# Substitutions in a minibinder against a Natrialbaceae Zn-ribbon domain-containing OB-fold protein

Target sequence: MSDDSPTTAHDDFLEALAEGEGYFLECPSGHASLPPRYACPECGATDLVERPLPESGTITASTVIRVPAPAFADEAPYVLAIAEFEPVRLTGKLLGIDPDEEDVEPGTPVSVTTDRVGEEHVIAFELR

Starting binder, 64 residues: DPEEFYEFFQSSETRERMKQNLDVVLKLAKEFGVEFKPNLSKEEIVEIFLFAMYLKLLKKRKKQ

Computed backbone of the complex, before any changes:
Amino acid sequence: MSDDSPTTAHDDFLEALAEGEGYFLECPSGHASLPPRYACPECGATDLVERPLPESGTITASTVIRVPAPAFADEAPYVLAIAEFEPVRLTGKLLGIDPDEEDVEPGTPVSVTTDRVGEEHVIAFELR
Amino acid sequence: DPEEFYEFFQSSETRERMKQNLDVVLKLAKEFGVEFKPNLSKEEIVEIFLFAMYLKLLKKRKKQ
């Protein structure tokens, strides 16, 4: 039995990513965006349709998040990345990498998935 | 609310304002343990900062 609360467009998007059914929104003029959106940010059109995300994307930027103080003591360092899944960009955690031992180069191919923070999904990437 | 935060900060107006105030963004990021690589653009810095804050809000909500 699912949660009886209404889900948001953001929750629907994350659930789709977790199931391998990630998508982006496209307006009638071909402008792409990410949910949640009711109108195209470029032209204002409201009849947006879902399009599947590409299976592969590429890293454009990354950085390491380090825990600087005891207040976050049980957080290990992790990597956040921006990846292009043309025609959109996603930001998420880069999984399966040791931040202290590996350097992630722009252009590195990745797949999109999710990770968990508590009981919530967040956007994540896996190296291909 | 983390979802409202994420949606609010996806606006182009908010992002432009943050890029215009990058010194504040960098100061806050340092306080939260975000260390940016030197080759990141202003846009990339803002994007990563916003996502990092979103993750922290999610952790606090589930712990509270």

The site centred on the target's strands. The binder's fourth helix lay across target L80, I82 and T91 and reached the acidic E75 and E120. A binder loop ran beside target S62 to R66, and the first helix sat near target H10. All structures and binding effects were computational predictions, with no experimental measurements behind them. The starting binder served as the first working design.

1. In terms of predicted binding, K to A at position 37 was neither a gain nor a loss. In the binder loop, alanine gave up a hydrogen bond to target S62 and a salt bridge with D103 but retained the backbone hydrogen bond to T63. The lysine side chain therefore seemed dispensable, though the working design stayed as it was.

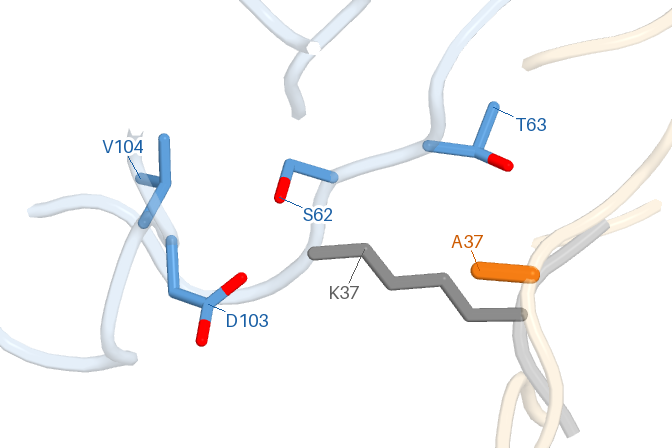
K to A at position 37, with the old side chain gray, the new one orange, and target S62, T63, D103 and V104 blue. The close-ups each come from a single predicted structure, whose polar contacts are dashed; only those that persist from model to model count as bonds in the text.

2. With Y to S at position 6 and K to M at position 59, the working design was predicted to be matched, and it was retained. Serine lost the first helix's tyrosine packing against target H10. In the fourth helix, methionine exchanged a salt bridge with target E75 for packing against E75 and Y78. Losses and gains may have balanced.

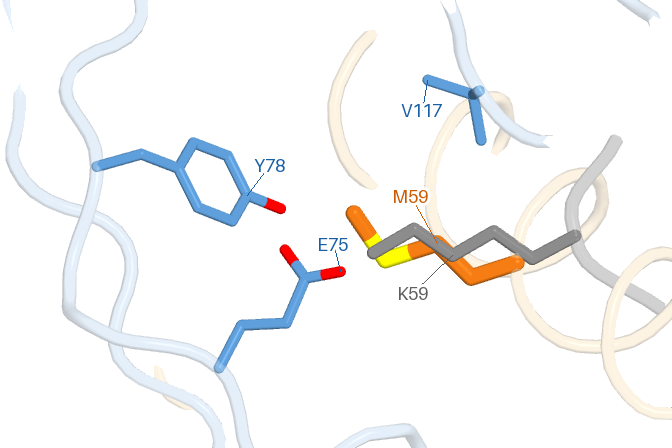
K to M at position 59, with target E75, Y78 and V117.

3. E to K at position 44 and E to M at position 47 were modelled together and appeared to leave binding unaffected. Both fourth-helix residues still rested on target I82. Lysine added a hydrogen bond to the backbone of target T60, while methionine lost the one to T91 and lay against R89. Neither glutamate seemed essential, and neither substitution was kept.

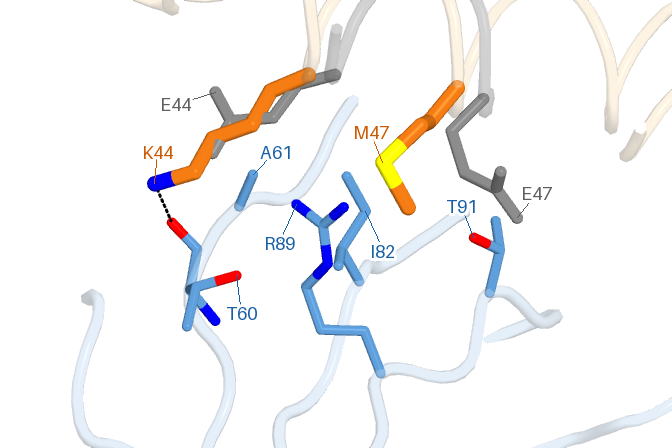
E to K at position 44 and E to M at position 47, with target T60, A61, I82, R89 and T91.

4. E to P at position 7, F to K at position 8 and F to L at position 32 gave a predicted tighter binder, which became the working design. Proline left target P36 and only grazed R37, position 8 had no stable contact before or after, and leucine merely brushed target I65 and V67. Elsewhere, binder Q10 met target P35, and binder E3 no longer sat close to target D11. Reduced repulsion between those acids may have helped, but no single substitution could be credited.

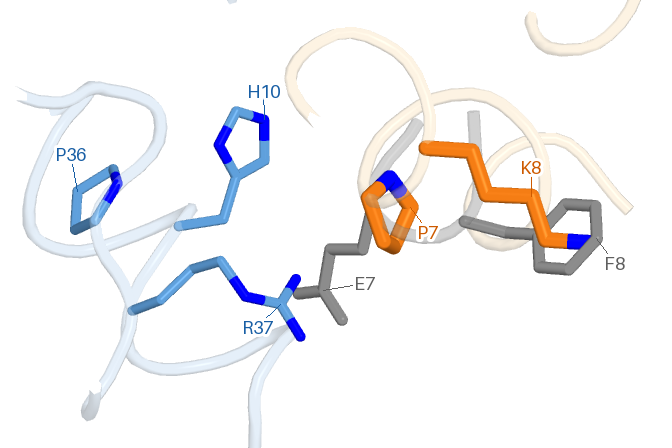
E to P at position 7 and F to K at position 8, with target H10, P36 and R37.

5. For computed binding, E to R at position 35 was neither an advance nor a setback, and was not adopted. This loop residue lost its salt bridge with target R66 but kept backbone hydrogen bonds to T63 and V64. Tolerance of a charge reversal suggested that the main chain mattered most here.

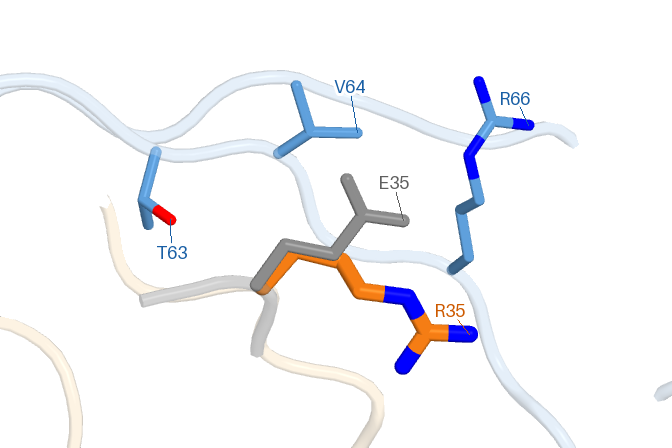
E to R at position 35, with target T63, V64 and R66.

6. The candidate carrying K to A at position 37 and F to Y at position 51 was expected to equal the working design, which stayed. Alanine again lost the hydrogen bond to target S62. Tyrosine preserved the ring's contacts with target L80, T91 and G92 and added a hydrogen bond to the I123 backbone, which perhaps only repaid the cost of burying a hydroxyl.

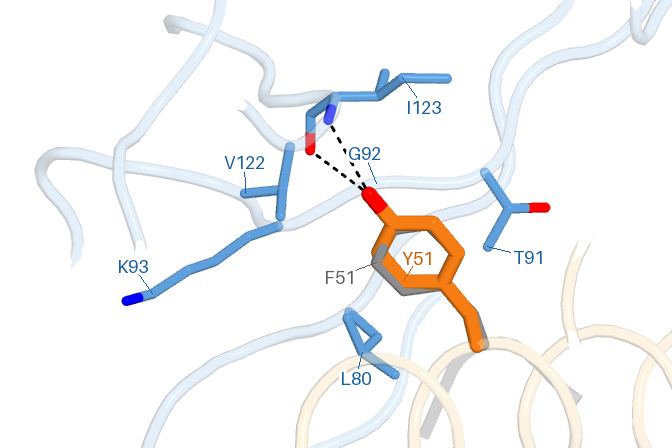
F to Y at position 51, with target L80, T91, G92 and I123.

7. When A to M at position 52 was modelled, binding appeared unchanged. Alanine in the fourth helix had scarcely reached target Y78 and L80, whereas methionine settled against I65. Binder E47 meanwhile lost its hydrogen bond to target T91. There seemed to be room for bulk but no reward, and alanine stayed.

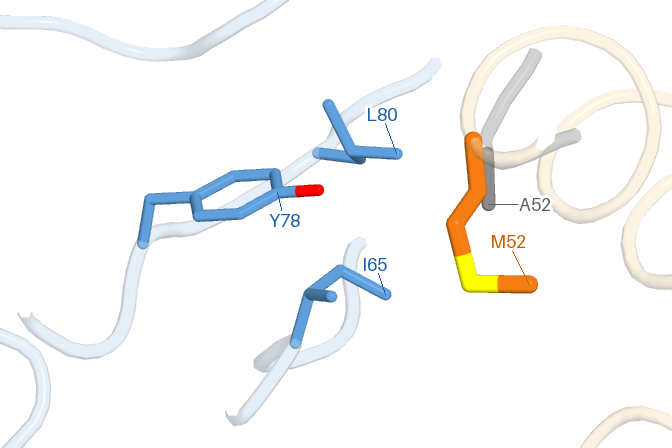
A to M at position 52, with target I65, Y78 and L80.

8. E to Y at position 47 and F to S at position 51 made a far looser binder in the prediction and were dropped. The candidate could not be placed reliably on the target, so its contacts were unknown. Removing the ring that covered target L80, T91 and G92 was a plausible cause, since small, polar serine could hardly replace it, but the tyrosine may also have contributed.

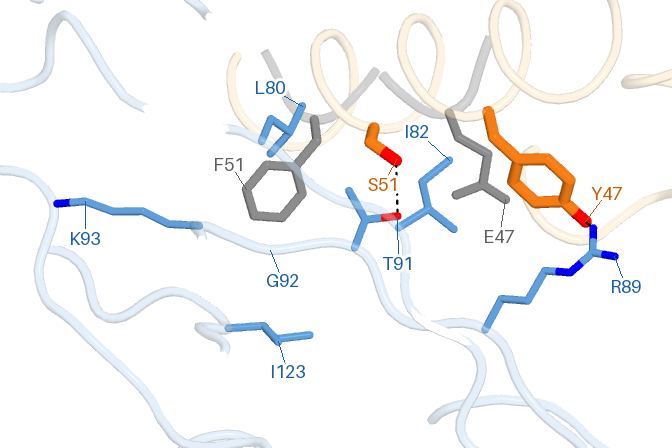
E to Y at position 47 and F to S at position 51, with target L80, I82, R89, T91 and G92.

9. In terms of predicted binding, P to L at position 7 was an improvement and was carried forward. Where proline had hardly met the target, leucine nestled against target P6, T7, H10 and P35 and made a backbone hydrogen bond with R37. Binder E3 gained a hydrogen bond to target H10, although it again approached D11. Leucine probably filled this patch better and may also have suited the first helix.

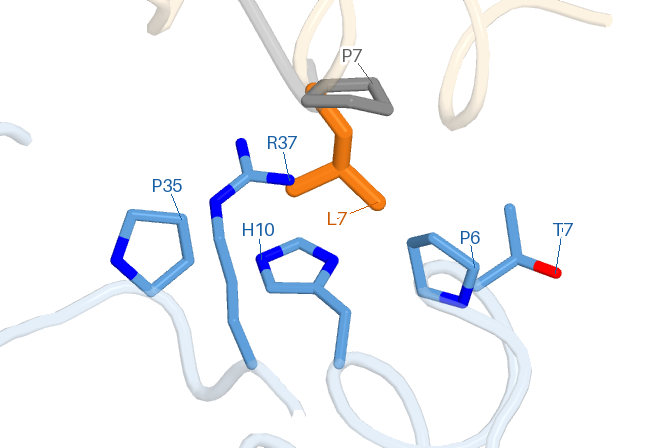
P to L at position 7, with target P6, T7, H10, P35 and R37.

10. Against E to L at position 44, the working design was predicted to remain by far the better binder. Leucine touched target A61 and I82 just as glutamate had, so local contacts did not explain the drop. Farther away, binder L7 lost target T7 and H10. Since lysine had been tolerated in candidate 3, position 44 may have needed polarity more than a particular charge.

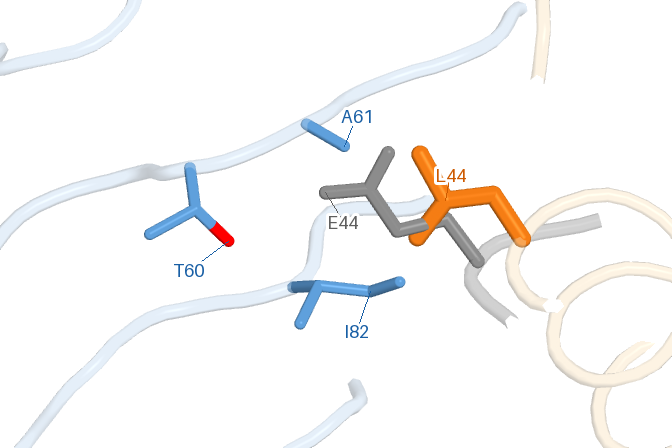
E to L at position 44, with target T60, A61 and I82.

11. K to R at position 37, once modelled, appeared to have no effect on binding and was set aside. Arginine lost the hydrogen bonds to target S62 and the V104 backbone and only skimmed that surface. As with alanine, the lysine's bonds seemed to be worth little, perhaps because water competed for them.

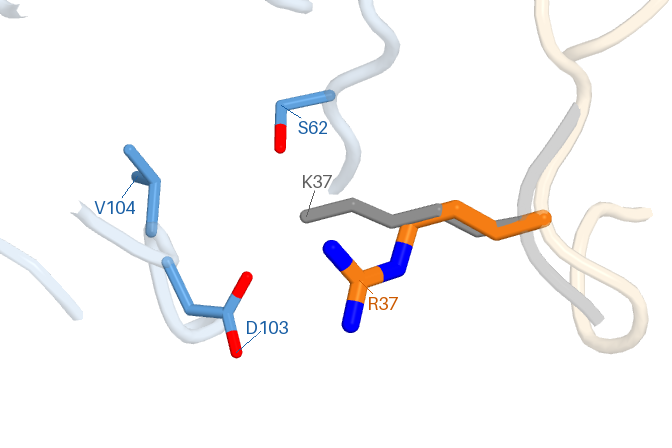
K to R at position 37, with target S62, D103 and V104.

12. S to K at position 12 and L to M at position 40 tightened predicted binding, and both entered the working design. Position 12, in the second helix, had no lasting target contact either way, while loop residue 40 shifted a glancing contact from target A61 to T63. Binder I48 regained packing against target L80, hinting at better seating of the fourth helix, but the contacts did not clearly explain the gain.

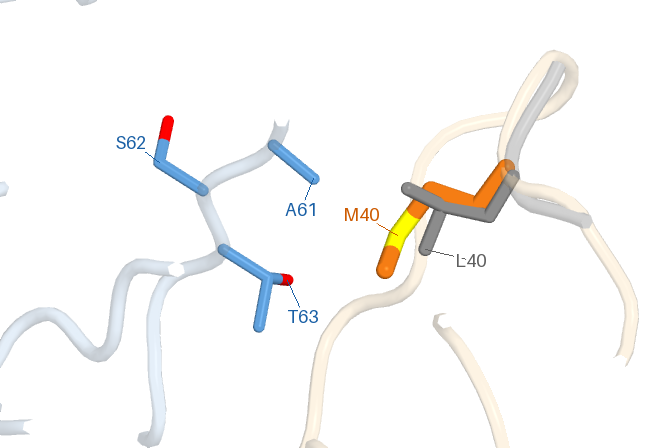
L to M at position 40, with target A61, S62 and T63.

13. In computed binding, K to R at position 59 brought neither gain nor loss, and lysine stayed. Arginine preserved the salt bridge with target E75 and the packing against V117. It also came near the positive target K93, with no evident net cost.

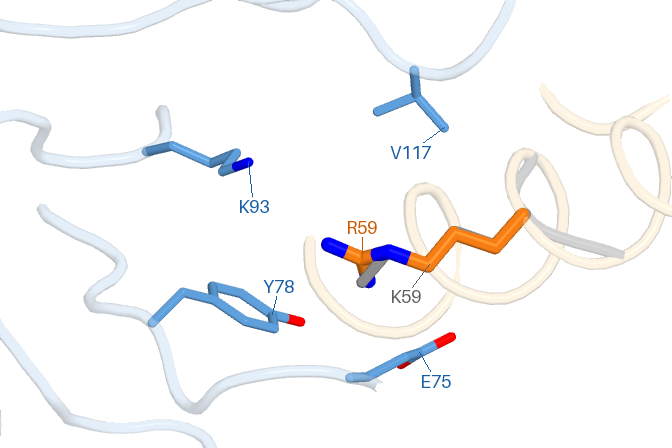
K to R at position 59, with target E75, Y78, K93 and V117.

14. Compared with E to L at position 31, G to L at position 33 and F to A at position 51, the working design remained the better predicted binder. Binder L31 made no stable contact, while L33 kept its backbone bond to target R66 and added packing along R66, V67 and P68. Alanine largely vacated the surface at target L80, T91 and G92. As in candidate 8, the missing ring was suspected, though its effect was not isolated.

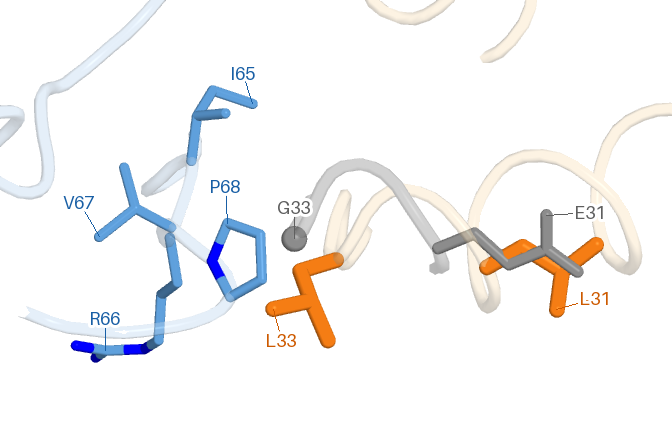
E to L at position 31 and G to L at position 33, with target I65, R66, V67 and P68.

15. F to Y at position 51, L to V at position 58 and K to L at position 59 were modelled together and appeared to impair binding, so none was kept. Tyrosine again bonded to the target I123 backbone, and valine still touched target V117 and E120. Leucine reached target F72 but lost the E75 salt bridge. Both the tyrosine and the loss of that bridge had been tolerated before, so the shorter, less helix-friendly valine or the combination may have been responsible.

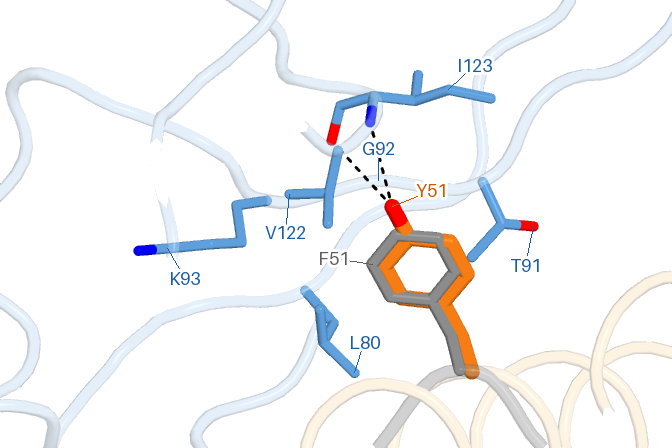
F to Y at position 51, with target L80, T91, G92 and I123.

16. E to R at position 47 and K to Q at position 63 left predicted binding neither tighter nor looser, and were not adopted. Arginine stayed on target I82 but lost the T91 hydrogen bond and lay beside the like-charged R89. Glutamine, near the binder's end, leaned on target F72. Position 47 again seemed tolerant of a long, flexible side chain.

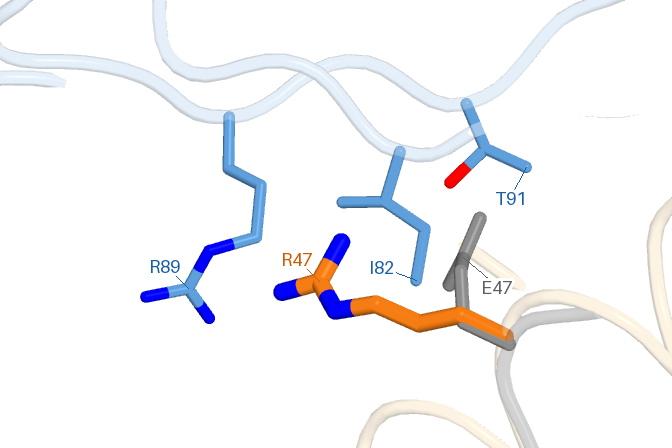
E to R at position 47, with target I82, R89 and T91.

17. In terms of predicted binding, K to L at position 60 was level with the working design and was not kept. Lysine had made no persistent contact, whereas leucine, along with binder K56, met target F72. Extra nonpolar contact at this end of the fourth helix apparently added little.

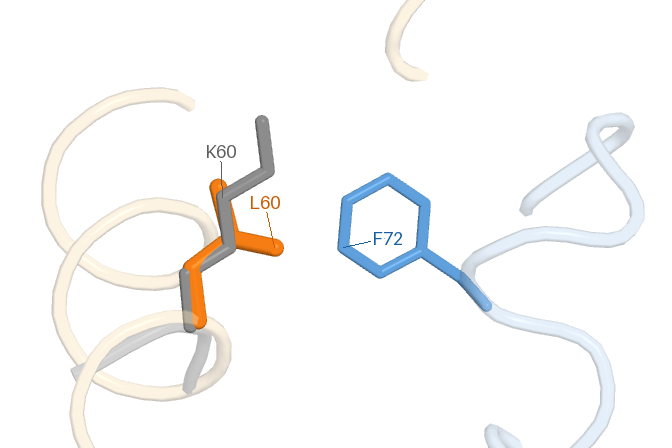
K to L at position 60, with target F72.

The best design overall was candidate 12, predicted to bind far better than the start. It carried E to L at position 7, F to K at position 8, S to K at position 12, F to L at position 32 and L to M at position 40.

Final sequence: DPEEFYLKFQSKETRERMKQNLDVVLKLAKELGVEFKPNMSKEEIVEIFLFAMYLKLLKKRKKQ

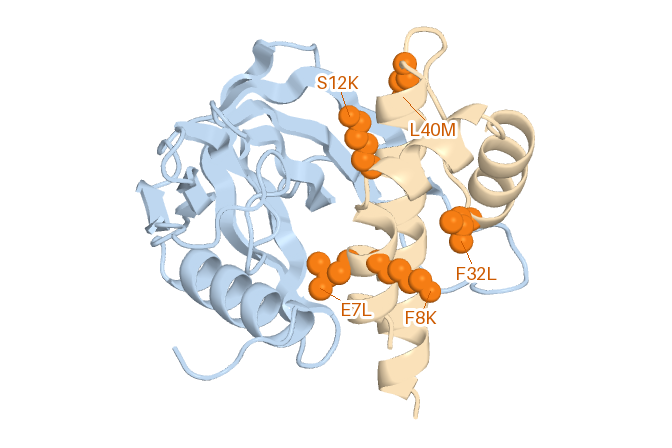
The final complex, with the target pale blue, the binder pale orange and side chains that differ from the start as orange spheres.

The predictions favored a binder whose fourth helix laid nonpolar I48, F51, L55 and L58 across the target's strands, with an aromatic ring at position 51 over target L80, T91 and G92. They also favored leucine at position 7 against target P6, T7, H10 and P35, the only gain traced to a single substitution. Binder loop positions 33 and 35 held target T63, V64 and R66 through backbone hydrogen bonds. Binder K59 and R61 paired with target E75 and E120, although charge at positions 35, 37, 47 and 59 could vary. The predictions argued against leucine at position 44, where long polar side chains were accepted, and, less certainly, against small residues at position 51 or changing positions 51, 58 and 59 together.